# A helical minibinder against a host attachment protein

A glutamate on a target helix offers a binder two things: a negative charge to pair with and a short carbon stem to pack against. One such residue sits beside a leucine in the site examined here, on a host attachment protein from an Acidobacteriota bacterium. Every structure and binding outcome below comes from computation, not experiment.

Target sequence, possibly a single domain: MNHKVGIWIDHKKAVIVSASAGGVTAKTLESEVGPHARYSGPHDSGGEKKYEDRHDQHLDQYYDEVISQLGQPEALLIFGPGEAKLQLRERLSRSKILYERIVGIETTDKLTDPQIVAKVKEHYGIER

Starting binder: SRSAILAALYRSALQKAFYRAQMRMVGYSNSPRAFELWLMYRRQLRRARREERRYDRELRRAQ

Predicted structure:
């Protein structure tokens, strides 16, 4: 069995499940959006437009980091509760090889890590 | 006039809010057309952002 990947993703984290002949592993990547994020209070005069641009740049960097962790899987399943899966799909369109290997995009609620692993195993028919 | 530019900026803000909300709503759906719709709303959001930048420049020039 070659390398197959499933990703649960929202705007705060991505859980990357990798399946191969050696077994199934999972890795979590967190975005830099968090409660301790530094805000430029009185010193920042940029307003809402600047904030939106910086937010978009942080999400692009987050998706690029996720993509860098995928390697060269033969199949890629993407799932999650909201827009992040669509944003990731659009970012993946920059890689013809990876984009063509997307086997599904599915809306799910927030899942626990074991539920995410189980969904990937079920999708690819992996017994364990 | 300044008044017309301010009205256009208000309309641009409303358009941005509308298309951003539509994109979020589409993300929760299981529709097979979800990605196509999301891309369409994203294009409209980008258009509204460009118009807003244009009117911002015109506002700075108007007295």
């Amino acid at each position: 069995m070659n390398h197959k990947v499933g990703i649960w993703i929202d705007h705060k984290k991505a859980v990357i499940v990798s399946a191969s002949a050696g077994g199934v592993t999972a890795k979590t990547l967190e975005s830099e959006v968090g409660p301790h994020a530094r805000y430029s209070g009185p010193h920042d005069s940029g307003g809402e437009k600047k904030y939106e641009d910086r937010h978009d740049q942080h999400l692009d960097q987050y998706y690029d980091e996720v993509i860098s962790q995928l390697g060269q899987p033969e199949a890629l399943l993407i799932f999650g509760p909201g827009e992040a899966k669509l944003q990731l799909r659009e970012r993946l369109s920059r890689s013809k090889i990876l984009y063509e290997r997307i086997v599904g995009i599915e809306t799910t609620d927030k899942l626990t890590d074991p539920q995410i692993v189980a969904k990937v195993k079920e999708h690819y028919g992996i017994e364990r | 006039s300044r008044s017309a530019i301010l009205a256009a900026l208000y309309r641009s803000a409303l358009q941005k809010a509308f298309y951003r909300a539509q994109m979020r709503m589409v993300g929760y759906s299981n529709s097979p057309r979800a990605f196509e719709l999301w891309l369409m709303y994203r294009r409209q959001l980008r258009r509204a952002r460009r118009e807003e930048r244009r009117y911002d420049r015109e506002l700075r020039r108007a007295q």

The binder has 63 residues, forming two helices joined by a loop. Helix 2 lays Phe35, Trp38 and Arg42 against the target helix carrying Leu86 and that glutamate, Glu90. The loop hydrogen-bonds to the target's strand residue Thr107. Each variant changes the binder and is compared with the current lead, the best design so far.

## Helix 2 and the target's Glu90

The first variant changes arginine 42 to lysine, and predicted binding is enhanced. Like arginine, lysine packs against the target's Glu90 and forms a salt bridge with it. The binder's Leu39 now also rests on Glu90, so the slimmer side chain may let the helix settle more snugly. Lys42 is carried forward.

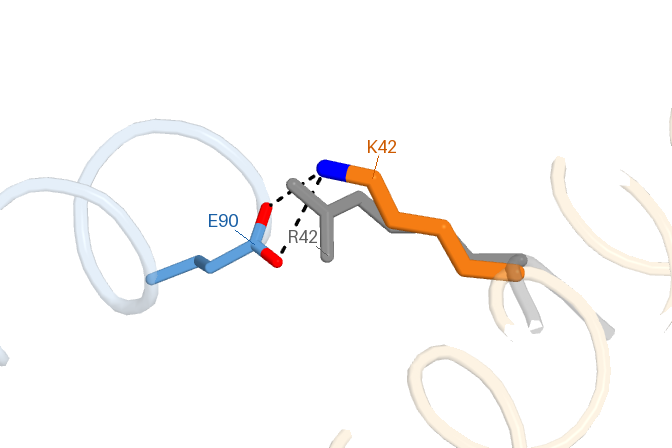
Arginine 42 to lysine beside the target's Glu90, with the old side chain gray, the new one orange and target residues blue. Throughout, dashed lines are the polar contacts of just the one model drawn; some don't hold up in repeat predictions, and the text doesn't count them.

The leucine 39 to glutamate variant, set against the current lead, is predicted to bind far more weakly. Packing against the target's Glu90 gives way to two negative charges at close range, and the pose shifts. Repulsion is the likely cause, and Leu39 stays.

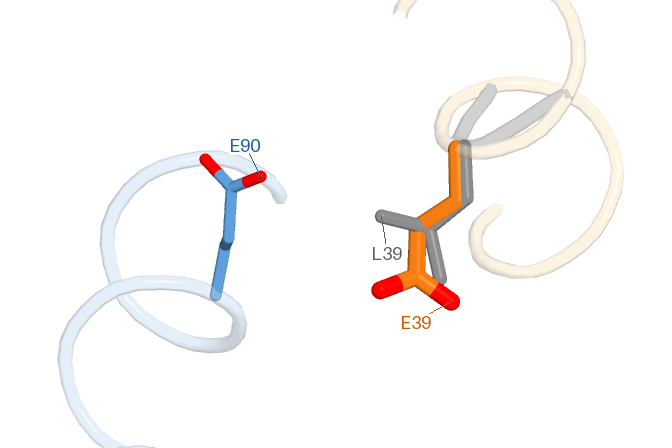
Leucine 39 to glutamate, with the target's Glu90.

Checked in silico, phenylalanine 35 to leucine looks like a large downgrade. The ring lies across the target's Leu86, Arg89 and Glu90, whereas the leucine variant has no reliable pose. Leucine is also hydrophobic, so the ring's breadth and flatness probably matter. Phe35 is retained.

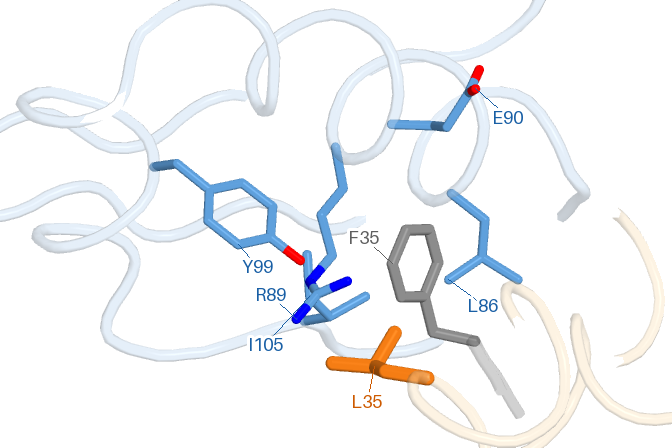
Phenylalanine 35 to leucine among the target's Leu86, Arg89, Glu90, Tyr99 and Ile105.

## Along helix 2 and around the loop

With tyrosine 28 to arginine, arginine 53 to phenylalanine and aspartate 56 to alanine, predicted binding is enhanced. Tyr28 packed on the target's Pro81 and Gly82, while Arg28 only grazes Pro81 and Thr107. Positions 53 and 56 had no steady partners in the lead. In a shifted pose, Phe53 now packs against the target's Pro42, His43, Gly47, Glu48 and Tyr51, and Ala56 meets Pro42. The binder's Arg46 and Arg50 also gain salt bridges to the target's Glu52.

The new packing plausibly helps, but no single change can take the credit. All three enter the current lead.

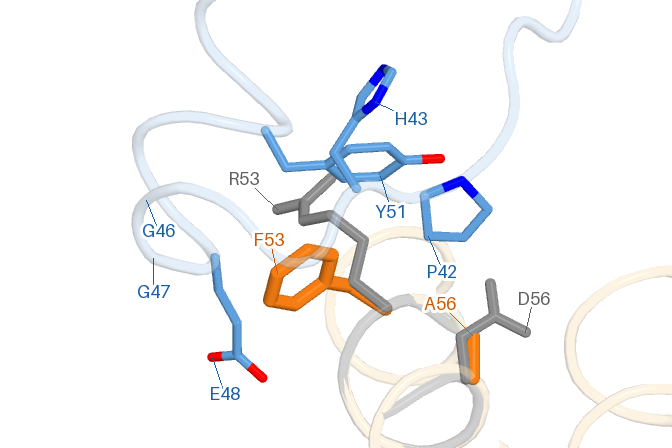
Arginine 53 to phenylalanine and aspartate 56 to alanine near the target's Pro42, His43, Glu48 and Tyr51, with the old binder laid onto the new pose.

The variant combining phenylalanine 35 to methionine, arginine 49 to aspartate and glutamate 52 to glutamine is a far weaker predicted binder. No dependable pose emerges. In the lead, the binder's Arg49 brushes the target's Tyr51, His55 and Asp56, and the binder's Glu52 packs on Pro42. Losing the Phe35 ring is a likely cause, though a new negative charge near acidic residues could contribute. The set is dropped.

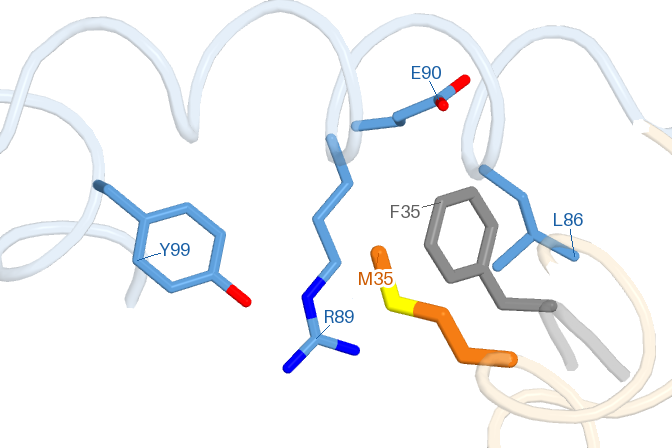
Phenylalanine 35 to methionine, with the target's Leu86, Arg89, Glu90 and Tyr99.

In silico, arginine 50 to lysine looks like a wash. Arg50 packs on the target's Glu48 and Glu52 and pairs with the latter, while lysine holds no steady contact. The pose shifts, and the binder's Arg46, Phe53 and Arg54 also lose contacts, but its Arg49 picks up a salt bridge to Glu52. Neighboring arginines seem able to substitute for one another. The lead keeps Arg50.

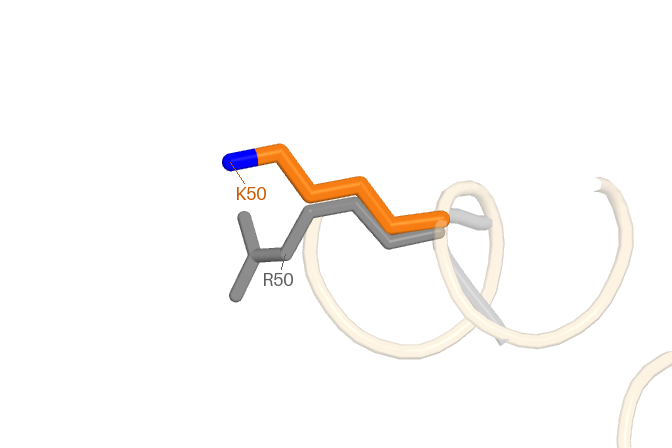
Arginine 50 to lysine, with the old binder laid onto the new pose and no target residue close enough to draw.

Changing serine 29 to threonine preserves predicted binding. This loop residue hydrogen-bonds to the target's Thr107 through its backbone, which threonine does equally well. Elsewhere, the binder's Arg49 replaces Arg50 as the salt-bridge partner of the target's Glu52. With no advantage, Ser29 remains.

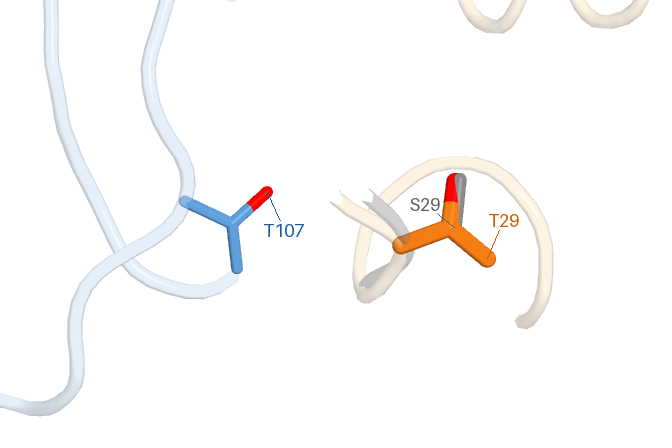
Serine 29 to threonine beside the target's Thr107.

Set against the current lead, the variant with phenylalanine 35 to lysine, arginine 50 to asparagine and arginine 54 to tyrosine is expected to bind far more weakly. The model cannot place it with confidence. It gives up the ring on the target's Leu86, along with the arginines that pair with the target's Glu52 and Glu48. The causes cannot be separated, although the result fits the other Phe35 replacements. None of the changes is kept.

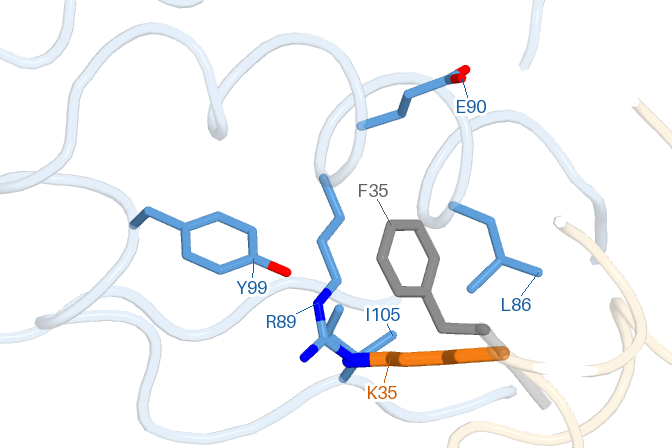
Phenylalanine 35 to lysine near the target's Leu86, Arg89 and Glu90, with the variant laid onto the earlier design's pose.

Serine 29 to aspartate computes as a large downgrade. The lead's backbone bond to the target's Thr107 gives way to an uncertain pose. Since threonine is tolerated, the trouble is probably aspartate's charge beside a strand that also carries Glu106, or an altered loop shape. Ser29 stays.

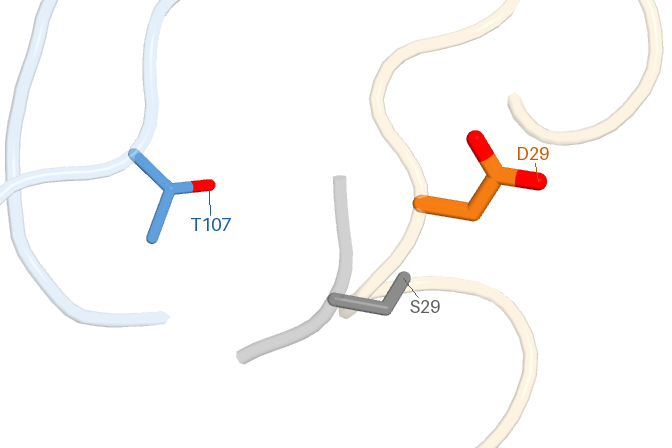
Serine 29 to aspartate, with the target's Thr107.

## Helix 1 and the facing stretches of helix 2

When lysine 16 becomes arginine, predicted binding is enhanced. Neither side chain holds a steady target contact at this stage, so the contacts do not explain the gain. Arg16 joins the current lead.

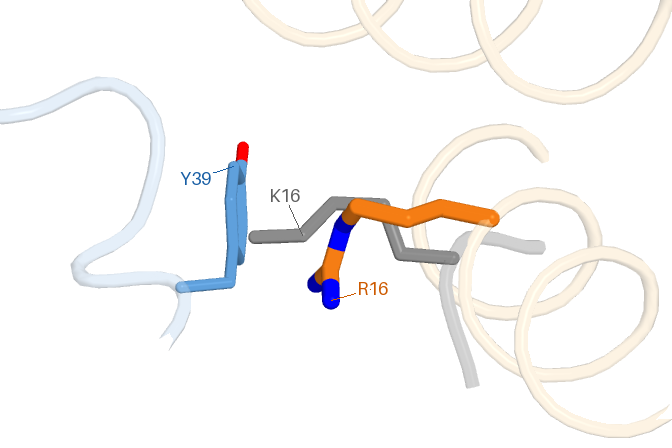
Lysine 16 to arginine, with the target's Tyr39.

The variant with leucine 39 to tyrosine, arginine 49 to lysine and alanine 56 to valine is a far weaker predicted binder than the lead. Tyr39 still packs on the target's Glu90 and adds a hydrogen bond to the Leu86 backbone, while the new lysine and valine find no steady partners. The pose shifts, and the binder's Phe35 leaves the target's Arg89 and Glu90 for Lys85 and Ile105. The bulky tyrosine may displace its neighbor, though this variant does not isolate the effect. The lead stands.

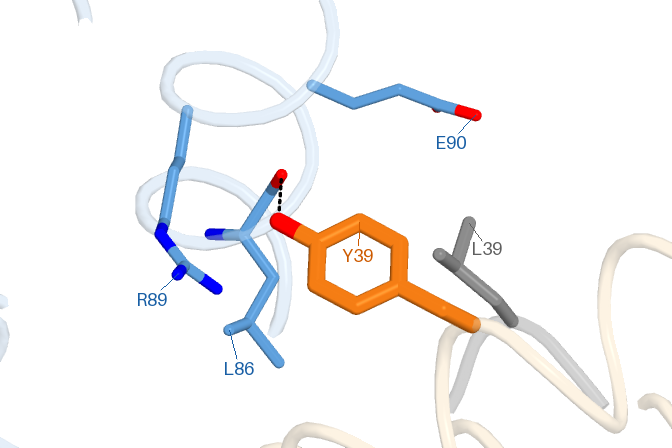
Leucine 39 to tyrosine, with the target's Leu86, Arg89 and Glu90.

Checked in silico, glycine 27 to alanine with leucine 45 to tyrosine and glutamate 52 to tyrosine looks like an upgrade. Ala27 keeps glycine's backbone hydrogen bond to the target's Lys85, adds one to Thr107 and packs on Glu83. The tyrosines replace residues without steady contacts and touch the target only lightly, Tyr45 at Glu52 and Tyr52 at Ser45 and Glu48.

In the shifted pose, the binder's Arg16 forms salt bridges with the target's Glu48 and Glu52. These gains appear to outweigh Trp38's lost packing on the target's Glu83 and the binder's Arg49 approaching the target's like-charged Lys49. The changes share the credit and are carried forward together.

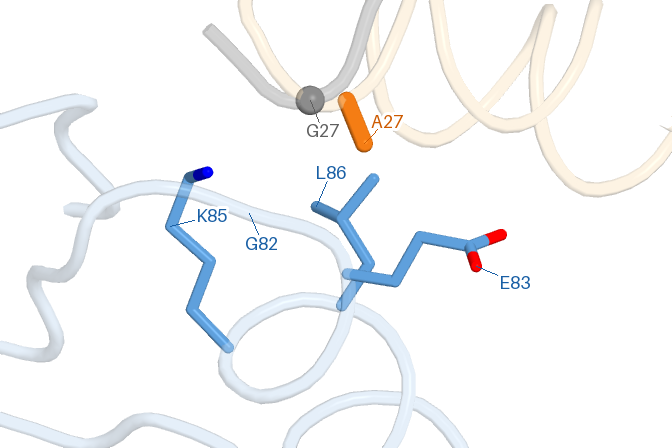
Glycine 27 to alanine among the target's Gly82, Glu83, Lys85 and Leu86.

Returning arginine 16 to lysine preserves predicted binding. Lysine keeps the salt bridge to the target's Glu52 and loses the one to Glu48, which gains a hydrogen bond from the binder's Tyr52. Arginine's earlier advantage therefore seems to depend on its surroundings. The lead keeps Arg16.

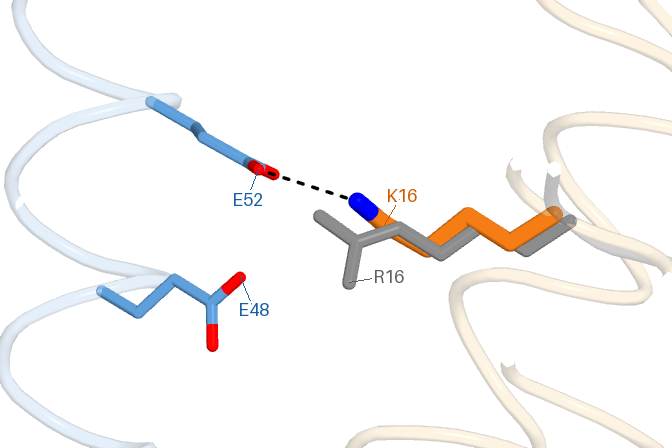
Arginine 16 to lysine, with the target's Glu48 and Glu52.

The alanine 34 to glycine variant is predicted to bind about as well as the current lead. Alanine just reaches the target's Leu86, and glycine has no steady contact, so the methyl group apparently contributes little. Ala34 remains.

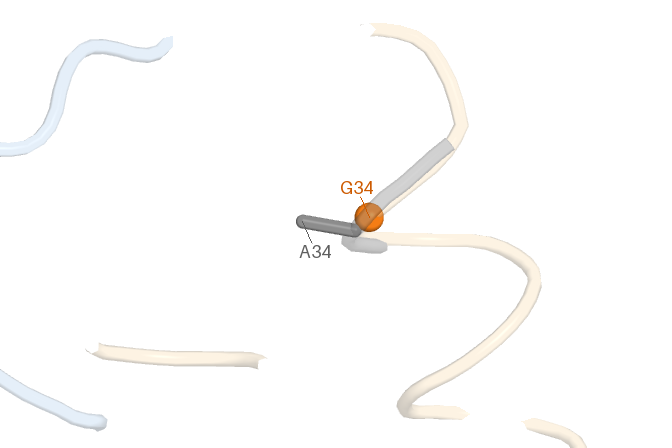
Alanine 34 to glycine, with no target residue near enough to draw.

Arginine 28 to lysine looks like a wash in the computed comparison. Both side chains merely skim the target's Pro81 and Thr107, which probably leaves little to distinguish them. Arg28 stays.

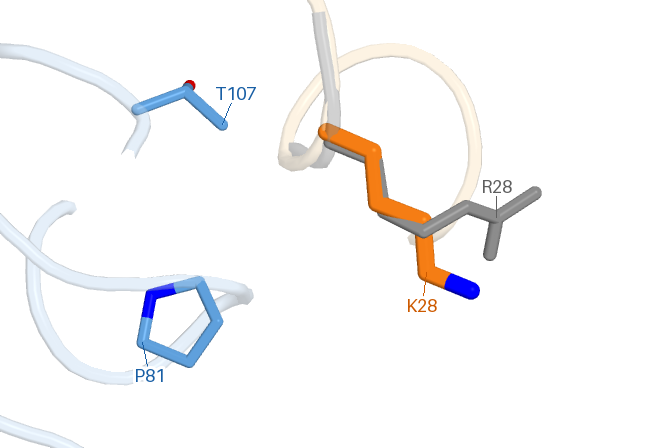
Arginine 28 to lysine near the target's Pro81 and Thr107.

With alanine 27 to valine, leucine 39 to phenylalanine and phenylalanine 53 to tyrosine, predicted binding is greatly diminished. Val27 packs on the target's Gly82 and Glu83 but loses the backbone bonds to Lys85 and Thr107, and the binder's Ser29 also lets go of Thr107. Phe39 still meets the target's Glu90. Tyr53 keeps the target's Ser45 and Lys49 while trading Glu48 for packing and a hydrogen bond at Glu52. Branched valine may push the loop away, though the other changes could share the blame. The set is not adopted.

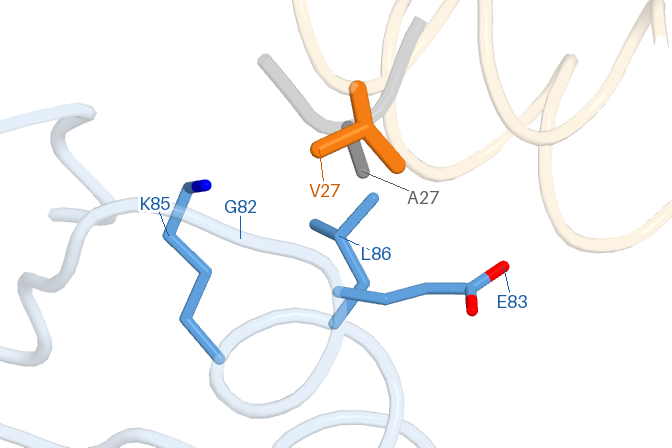
Alanine 27 to valine, with the target's Gly82, Glu83, Lys85 and Leu86.

## The whole interface

The best design overall is the lead that introduced Ala27, Tyr45 and Tyr52, and it also carries Arg16, Arg28, Lys42, Phe53 and Ala56. It has a confidently modelled interface and is predicted to bind far better than the start.

Final binder: SRSAILAALYRSALQRAFYRAQMRMVARSNSPRAFELWLMYKRQYRRARREYFRYARELRRAQ

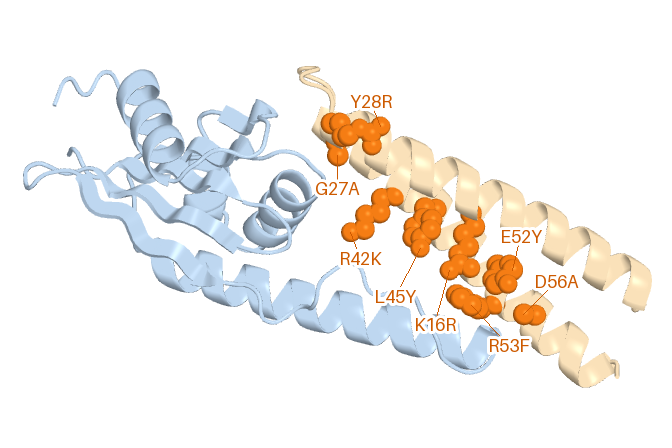
The final complex, with the target pale blue, the binder pale orange and side chains that differ from the start as orange spheres.

Against the target's Leu86–Glu90 surface, the predictions favor phenylalanine at binder position 35, leucine at 39 and lysine at 42. Trp38 packs alongside and hydrogen-bonds to the target's Glu83, though it is never varied. Near the target's Lys85 and Thr107, they favor a small residue at 27 and serine or threonine at 29, with backbone hydrogen bonds intact. Around the target's Glu48 and Glu52, they favor positive side chains such as Arg16 or Lys16, with Phe53 packing nearby, although its contribution is not isolated.

They argue against replacing the Phe35 ring and against negative charge at 29 or 39. Extra bulk at 27 or 39 is also suspect, but that evidence comes only from combined changes.